# Substitutions in a nanobody against an AraC family transcriptional regulator

Target, an AraC family transcriptional regulator from Sphingobacteriaceae (possibly a single domain): MLKAAKILEEQMTQKFPGVNALATSVQVSPSKLKRDFKKEHGLTPLEYFRTRQIIYITGMLNGRQKTIKELAMMLGFKKISAFSVWYRKISGTDII

Starting nanobody (both chains numbered sequentially, not by an antibody scheme): QWQLVESGGGLVQAGGSLRLSCTASGFDILLATMGWYRQTAGNEREWVAFIRFDGSAKYADSVEGRFTISRDNAKNTVYLQMNSLKPEDTAVYYCAAVKGLRDLPDGPKYWGQGTPVTVSS

All structures and binding outcomes were computed, and none was measured.

## CDR1 and the neighbouring loops

Mutant 1 combined L31E in CDR1 with R52W in CDR2. The starting nanobody, the initial running best, could not be placed reliably on the target, so its contacts were unknown. In the modelled complex, the mutant bound less favorably than the running best. It also lacked a dependable pose, leaving the loss unexplained.

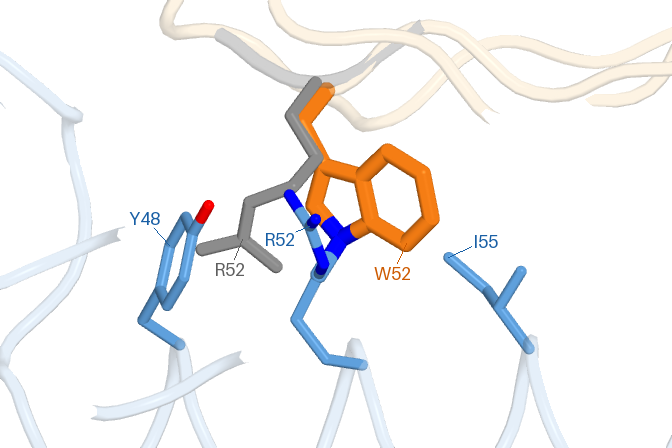
Binder R52W near target Y48, R52 and I55, with the old binder laid onto the new pose (old side chain gray, new orange, target residues blue). These views use one predicted model apiece and draw its polar contacts as dashes; a bond that most other predictions lack is treated as absent in the text.

Mutant 2 replaced two leucines, through L31F in CDR1 and L101G in CDR3. Predicted affinity stood below that of the running best. No clear binding mode emerged, and the two effects could not be separated.

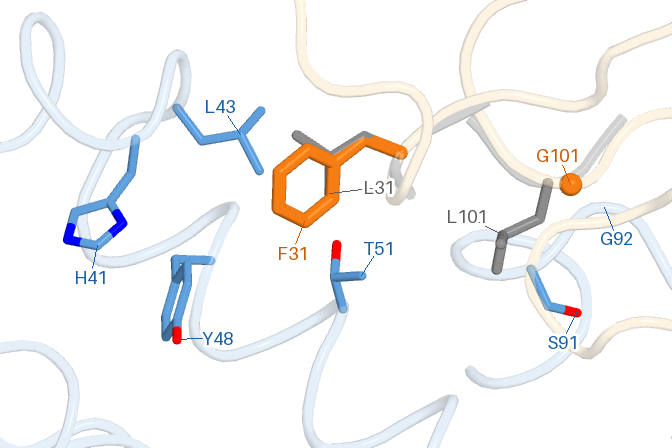
L31F and L101G near target L43, Y48, T51 and S91, with the old binder laid onto the new pose.

Mutant 3 carried L31E alone. Binding was expected to weaken. Although the pose remained uncertain, this suggested that a carboxylate suited position 31 less well than a hydrophobic side chain.

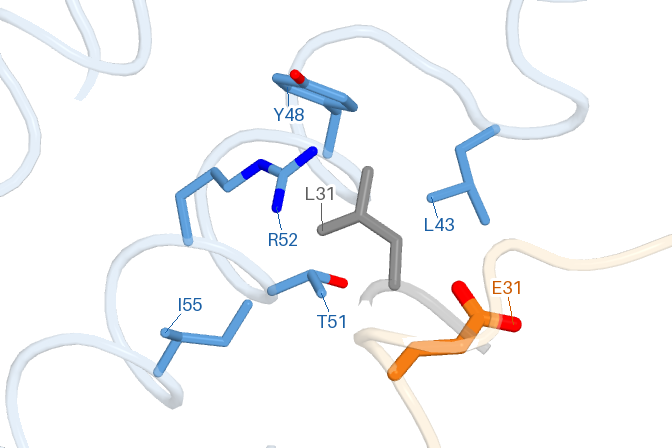
L31E with target Y48, T51, R52 and I55.

Mutant 4 paired F53V in CDR2 with G100S in CDR3. Together they lowered predicted binding. Losing either an aromatic ring or glycine's flexibility could have been costly, but there were no trustworthy contacts to consult.

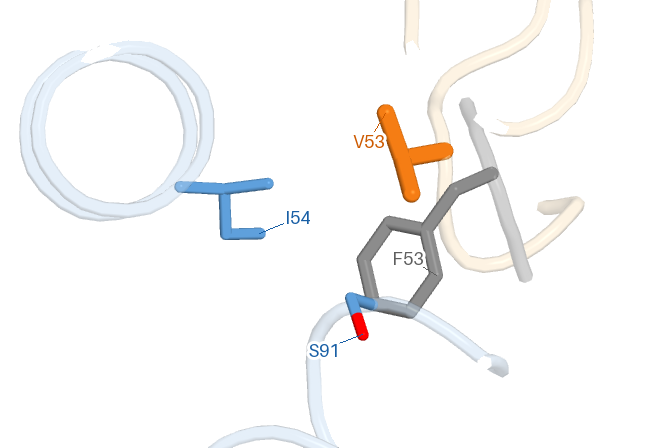
F53V near target I54 and S91, with the old binder superposed on the new pose.

Mutant 5 shortened a CDR1 side chain with L30V and added a charge to CDR3 with L101K. The modelled complex seemed more loosely bound. Its geometry was unresolved, so reduced hydrophobic surface was only a possible cause.

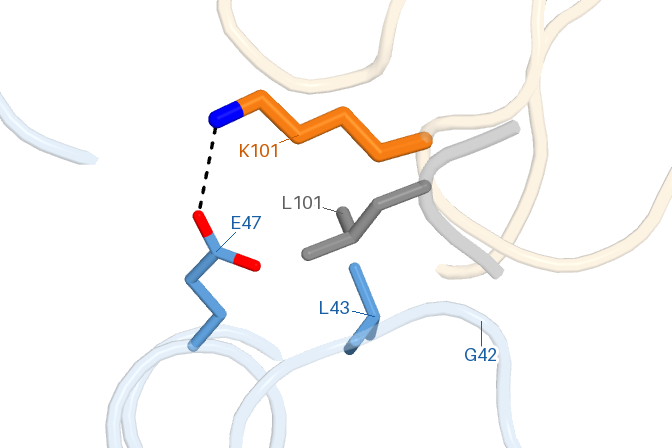
L101K near target G42, L43 and E47, with the old binder superposed on the new pose.

## CDR3 together with CDR1 and CDR2

Mutant 6 added a branched side chain to CDR3 through G100V. It was computed to bind about as favorably as the running best and was not retained. Valine appeared tolerated, although placement on the target stayed ambiguous.

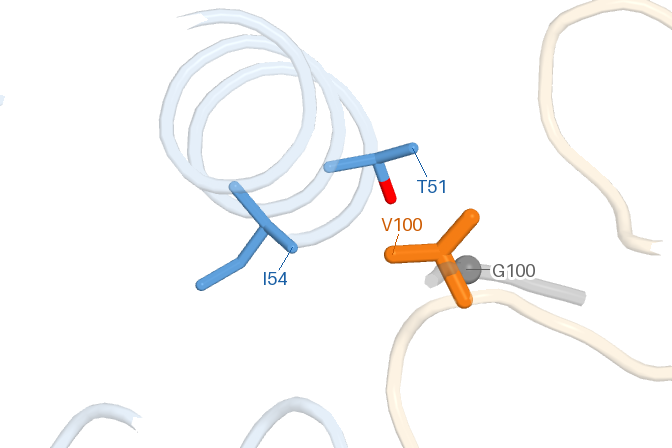
G100V near target T51 and I54, with the old binder laid onto the new pose.

Mutant 7 made CDR1 more positive through G26K and D28I. Predicted affinity fell below that of the running best. The pose was too uncertain to show why.

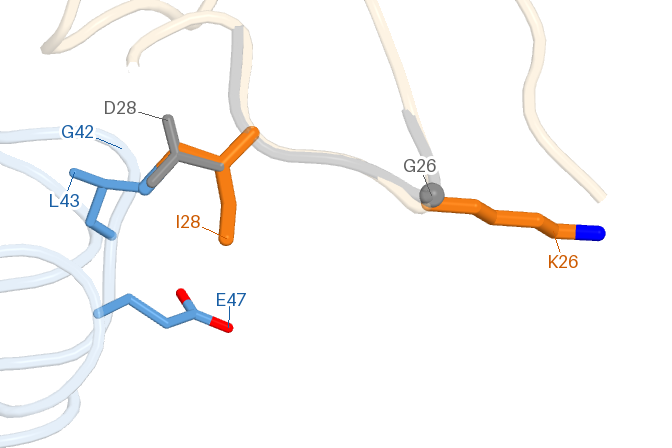
G26K and D28I near target G42, L43 and E47, with the old binder laid onto the new pose.

Mutant 8 removed a CDR3 side chain with L101G alone. Binding was predicted to weaken. Even without a reliable pose, this pointed to a use for leucine here, and it meant that L31F need not have caused the loss in mutant 2.

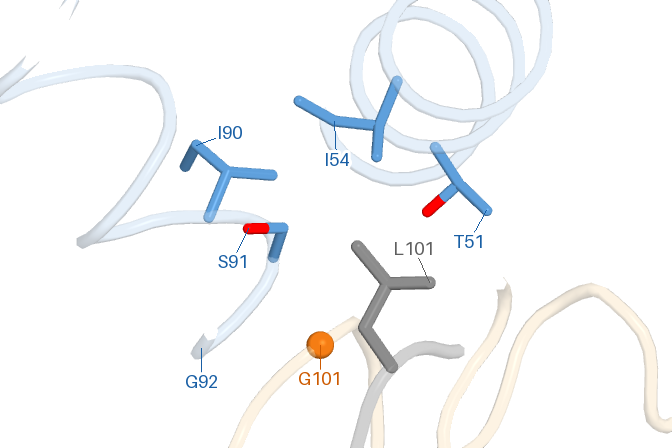
L101G with target T51, I54, I90 and S91.

Mutant 9 made two hydrophobic positions polar, through L31Q and F53S. The pair lowered computed binding. This fitted a need for nonpolar surface at one or both sites, although no contacts could be assigned.

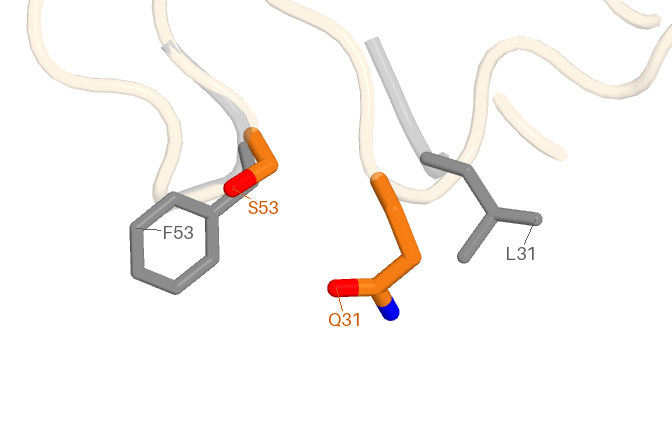
L31Q and F53S, with the old binder laid onto the new pose and no target residue close enough to draw.

Mutant 10 placed an acid and a bulky ring side by side, through G100E and L101W. The predicted complex appeared less tightly bound. With its orientation unsettled, neither charge nor bulk could be singled out.

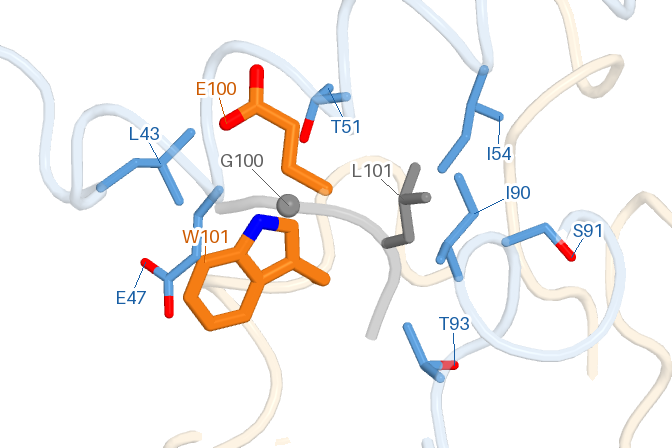
G100E and L101W with target L43, E47, T51, I54 and I90.

Mutant 11 exchanged a branched CDR1 side chain for an unbranched one, through L31M. In the model it bound far more favorably than the starting nanobody and became the running best. The pose was now well defined, with M31 resting against target Y48, T51 and R52. Methionine's reach and flexibility may have let it fit the ring, methyl group and aliphatic stem offered by these residues.

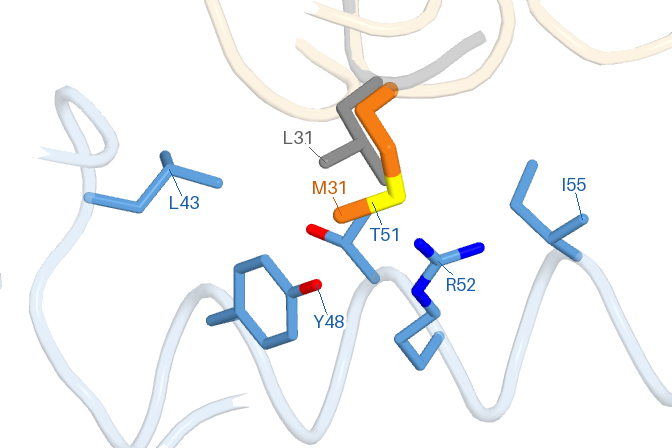
L31M with target Y48, T51, R52 and I55.

Mutant 12 combined K99M and L101N. Binder K99 had hydrogen-bonded to the backbone of target H41 and lain against G42 and L43, while binder L101 had nestled among target T51, I54, I90 and S91. Predicted affinity stood far below that of the running best. M99 kept the packing but lost the hydrogen bond, and N101 traded its packing for a hydrogen bond to the target S91 backbone. Binder L30 gained contact with target I55, but binder F53 lost target T58, S91 and T93. The new polar bond probably could not repay the lost nonpolar contact, although K99M may have contributed.

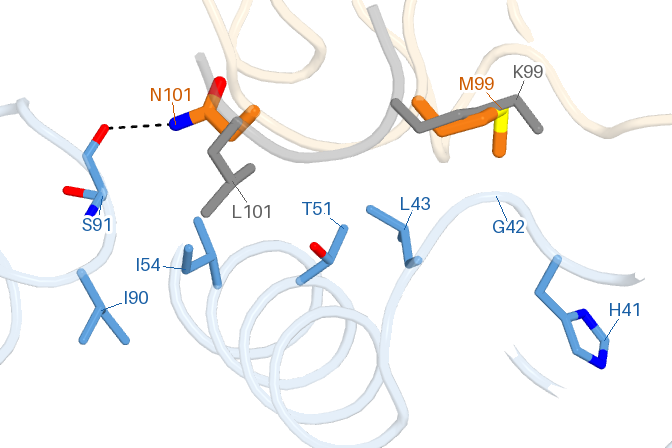
K99M and L101N with target H41, L43, I54, I90 and S91.

Mutant 13 carried M31S and F53L. Binder M31 had touched target Y48, T51 and R52, and binder F53 had covered target I54, T58, S91 and T93. Binding was expected to weaken greatly. The nanobody could no longer be placed reliably, perhaps because the smaller side chains left one or both patches underfilled.

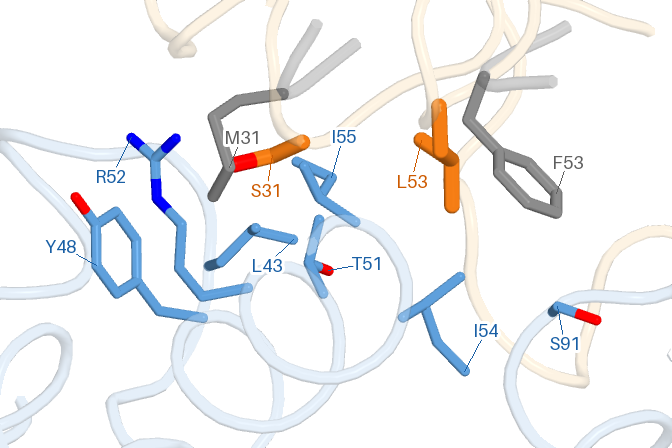
M31S and F53L with target Y48, T51, R52, I54 and S91.

## CDR3 beside target H41 to L43

Mutant 14 combined K99V and G100Y. Binder K99 had bonded to the target H41 backbone and contacted G42 and L43, whereas binder G100 had only grazed target L43 and T51. The pair sharply lowered predicted binding, and no dependable pose remained. Since valine had appeared tolerated at position 100, crowding by the larger tyrosine was one possibility, and a poor fit of V99 another.

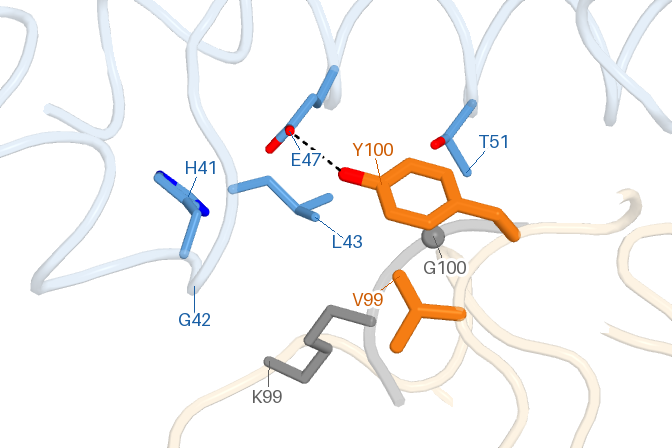
K99V and G100Y with target H41, G42, L43, E47 and T51.

Mutant 15 combined K99P and Y110R. Binder K99 had engaged target H41, G42 and L43, and binder Y110 had made no lasting contact. The modelled complex seemed more tightly bound, and both substitutions joined M31 in the running best. P99 still lay against target G42 and L43, while R110 hydrogen-bonded to the backbones of target E40 and H41. Binder W2 lost its contact with target E40. Arginine may have taken over lysine's bonding role while proline stiffened the loop, but neither was tested alone.

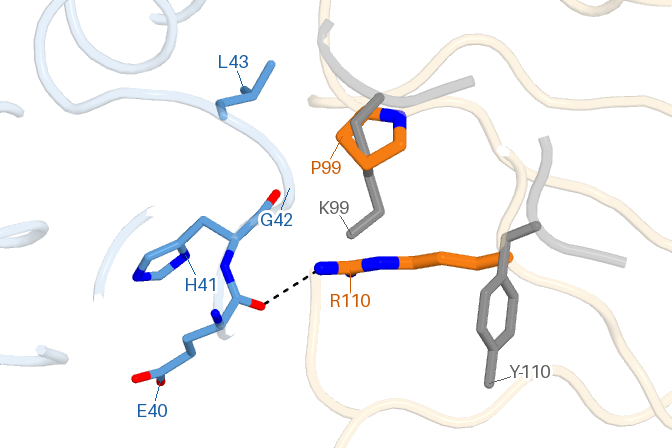
K99P and Y110R with target E40, H41, G42 and L43.

## CDR2 and the contacts along the target helix

Mutant 16 paired D54L with G100H. Binder D54 had only brushed target T58 and T93, as binder G100 had target L43 and T51. The mutant was computed to bind far less favorably than the running best. Its pose became uncertain, which such marginal contacts did not explain. Either original residue might have supported the shape of its loop.

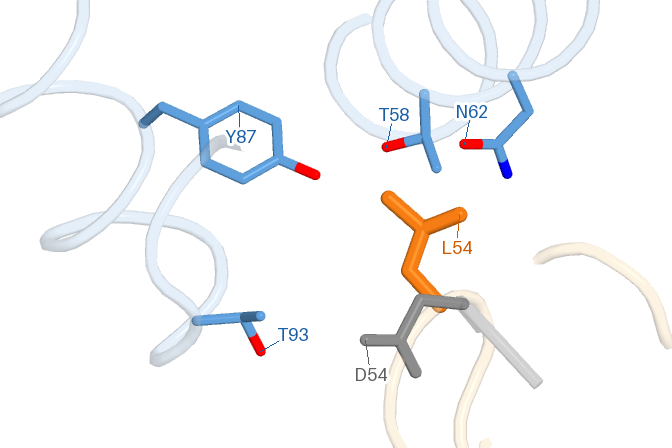
D54L near target T58, N62, Y87 and T93, with the mutant laid onto the earlier design's pose.

Mutant 17 carried M31Y and G55D. Binder M31 had rested on target Y48, T51 and R52, while binder G55 had no persistent partner. Predicted affinity rose above that of the running best, and both substitutions were kept. Y31 contacted target T51, R52 and I55, binder D55 made no stable contact, and binder R102 gained a salt bridge to target E47. The broad ring plausibly covered the helix well, although an indirect contribution from G55D could not be excluded.

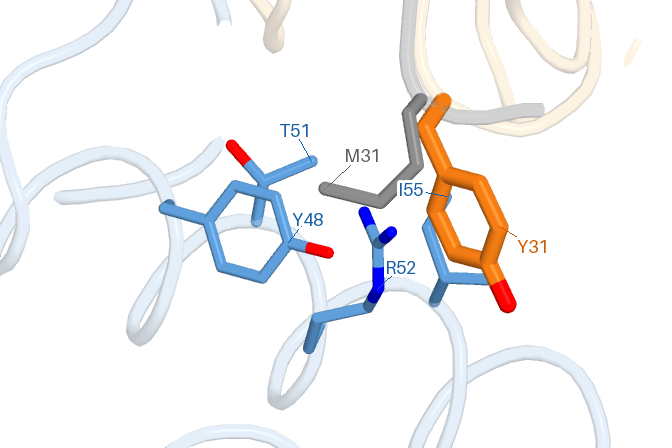
M31Y with target Y48, T51, R52 and I55.

Mutant 18 introduced A57T at a CDR2 position without sustained target contact. Binding was expected to stay about the same, and the running best was unchanged. T57 did not engage the target either, which probably explained the indifference.

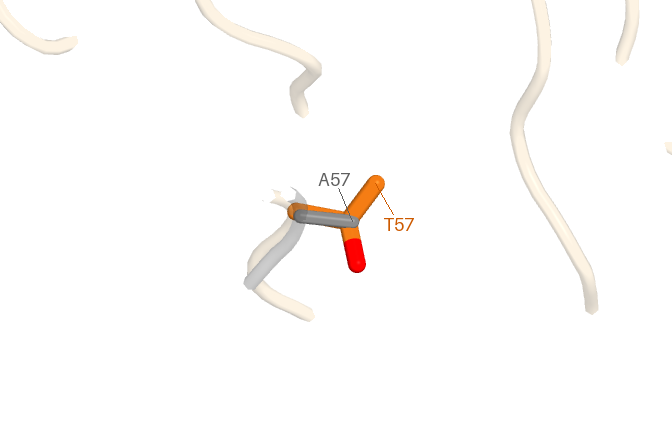
A57T, with no target residue close enough to draw.

Mutant 19 restored two starting residues through Y31L and P99K. Binder Y31 had lain across target T51, R52 and I55, and binder P99 against target L43. The reversions greatly lowered predicted binding. L31 retained target T51 and R52, but both it and binder F53 lacked the contact with target I55. K99 touched target G42 and L43 without recovering its earlier hydrogen bond. Poorer coverage of I55, a more flexible CDR3, or both may have been responsible.

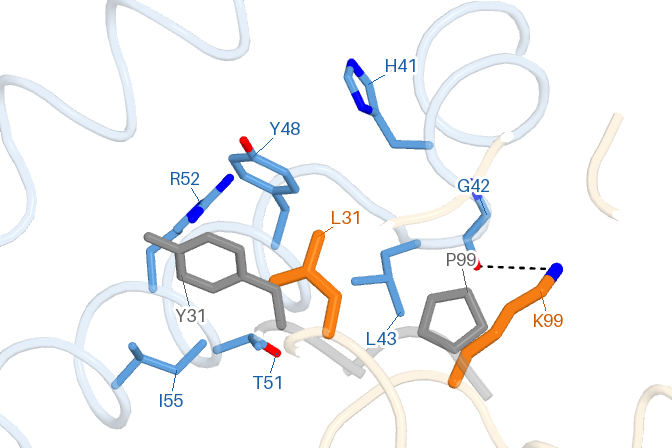
Y31L and P99K with target G42, L43, T51, R52 and I55.

## The whole interface

The best design overall was mutant 17, which differed from the start by L31Y, G55D, K99P and Y110R. It had a confidently modelled interface and was predicted to bind far better than the starting nanobody.

Final sequence: QWQLVESGGGLVQAGGSLRLSCTASGFDILYATMGWYRQTAGNEREWVAFIRFDDSAKYADSVEGRFTISRDNAKNTVYLQMNSLKPEDTAVYYCAAVPGLRDLPDGPKRWGQGTPVTVSS

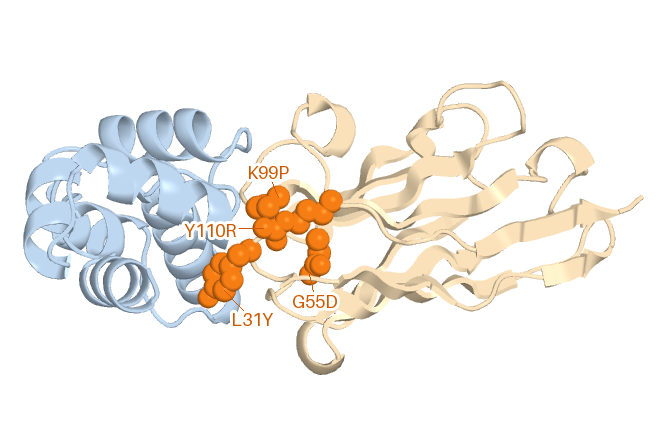
The final complex, with the target pale blue, the binder pale orange and side chains that differ from the start as orange spheres.

The predictions favored hydrophobic coverage of the target's helical surface from T51 to T58 and of nearby I90 and S91. Binder position 31 did best with methionine or, alongside G55D, tyrosine, and binder L30 joined it against target I55. An aromatic F53 on the binder covered target I54, I55, T58 and S91, while an aliphatic L101 sat among target T51, I54, I90 and S91.

Polar contacts bordered this patch. Binder R52 hydrogen-bonded to target T93 and the S91 backbone, and binder R102 paired with target E47. Proline at binder position 99, against target L43, was favored together with arginine at 110, although the R110 hydrogen bonds were not among the final design's main contacts.

The predictions disfavored glutamate at binder position 31 and glycine at 101. On the weaker evidence of paired substitutions, they also disfavored serine or glutamine at 31, smaller side chains at 53, polar or charged ones at 101, and bulky rings at 100.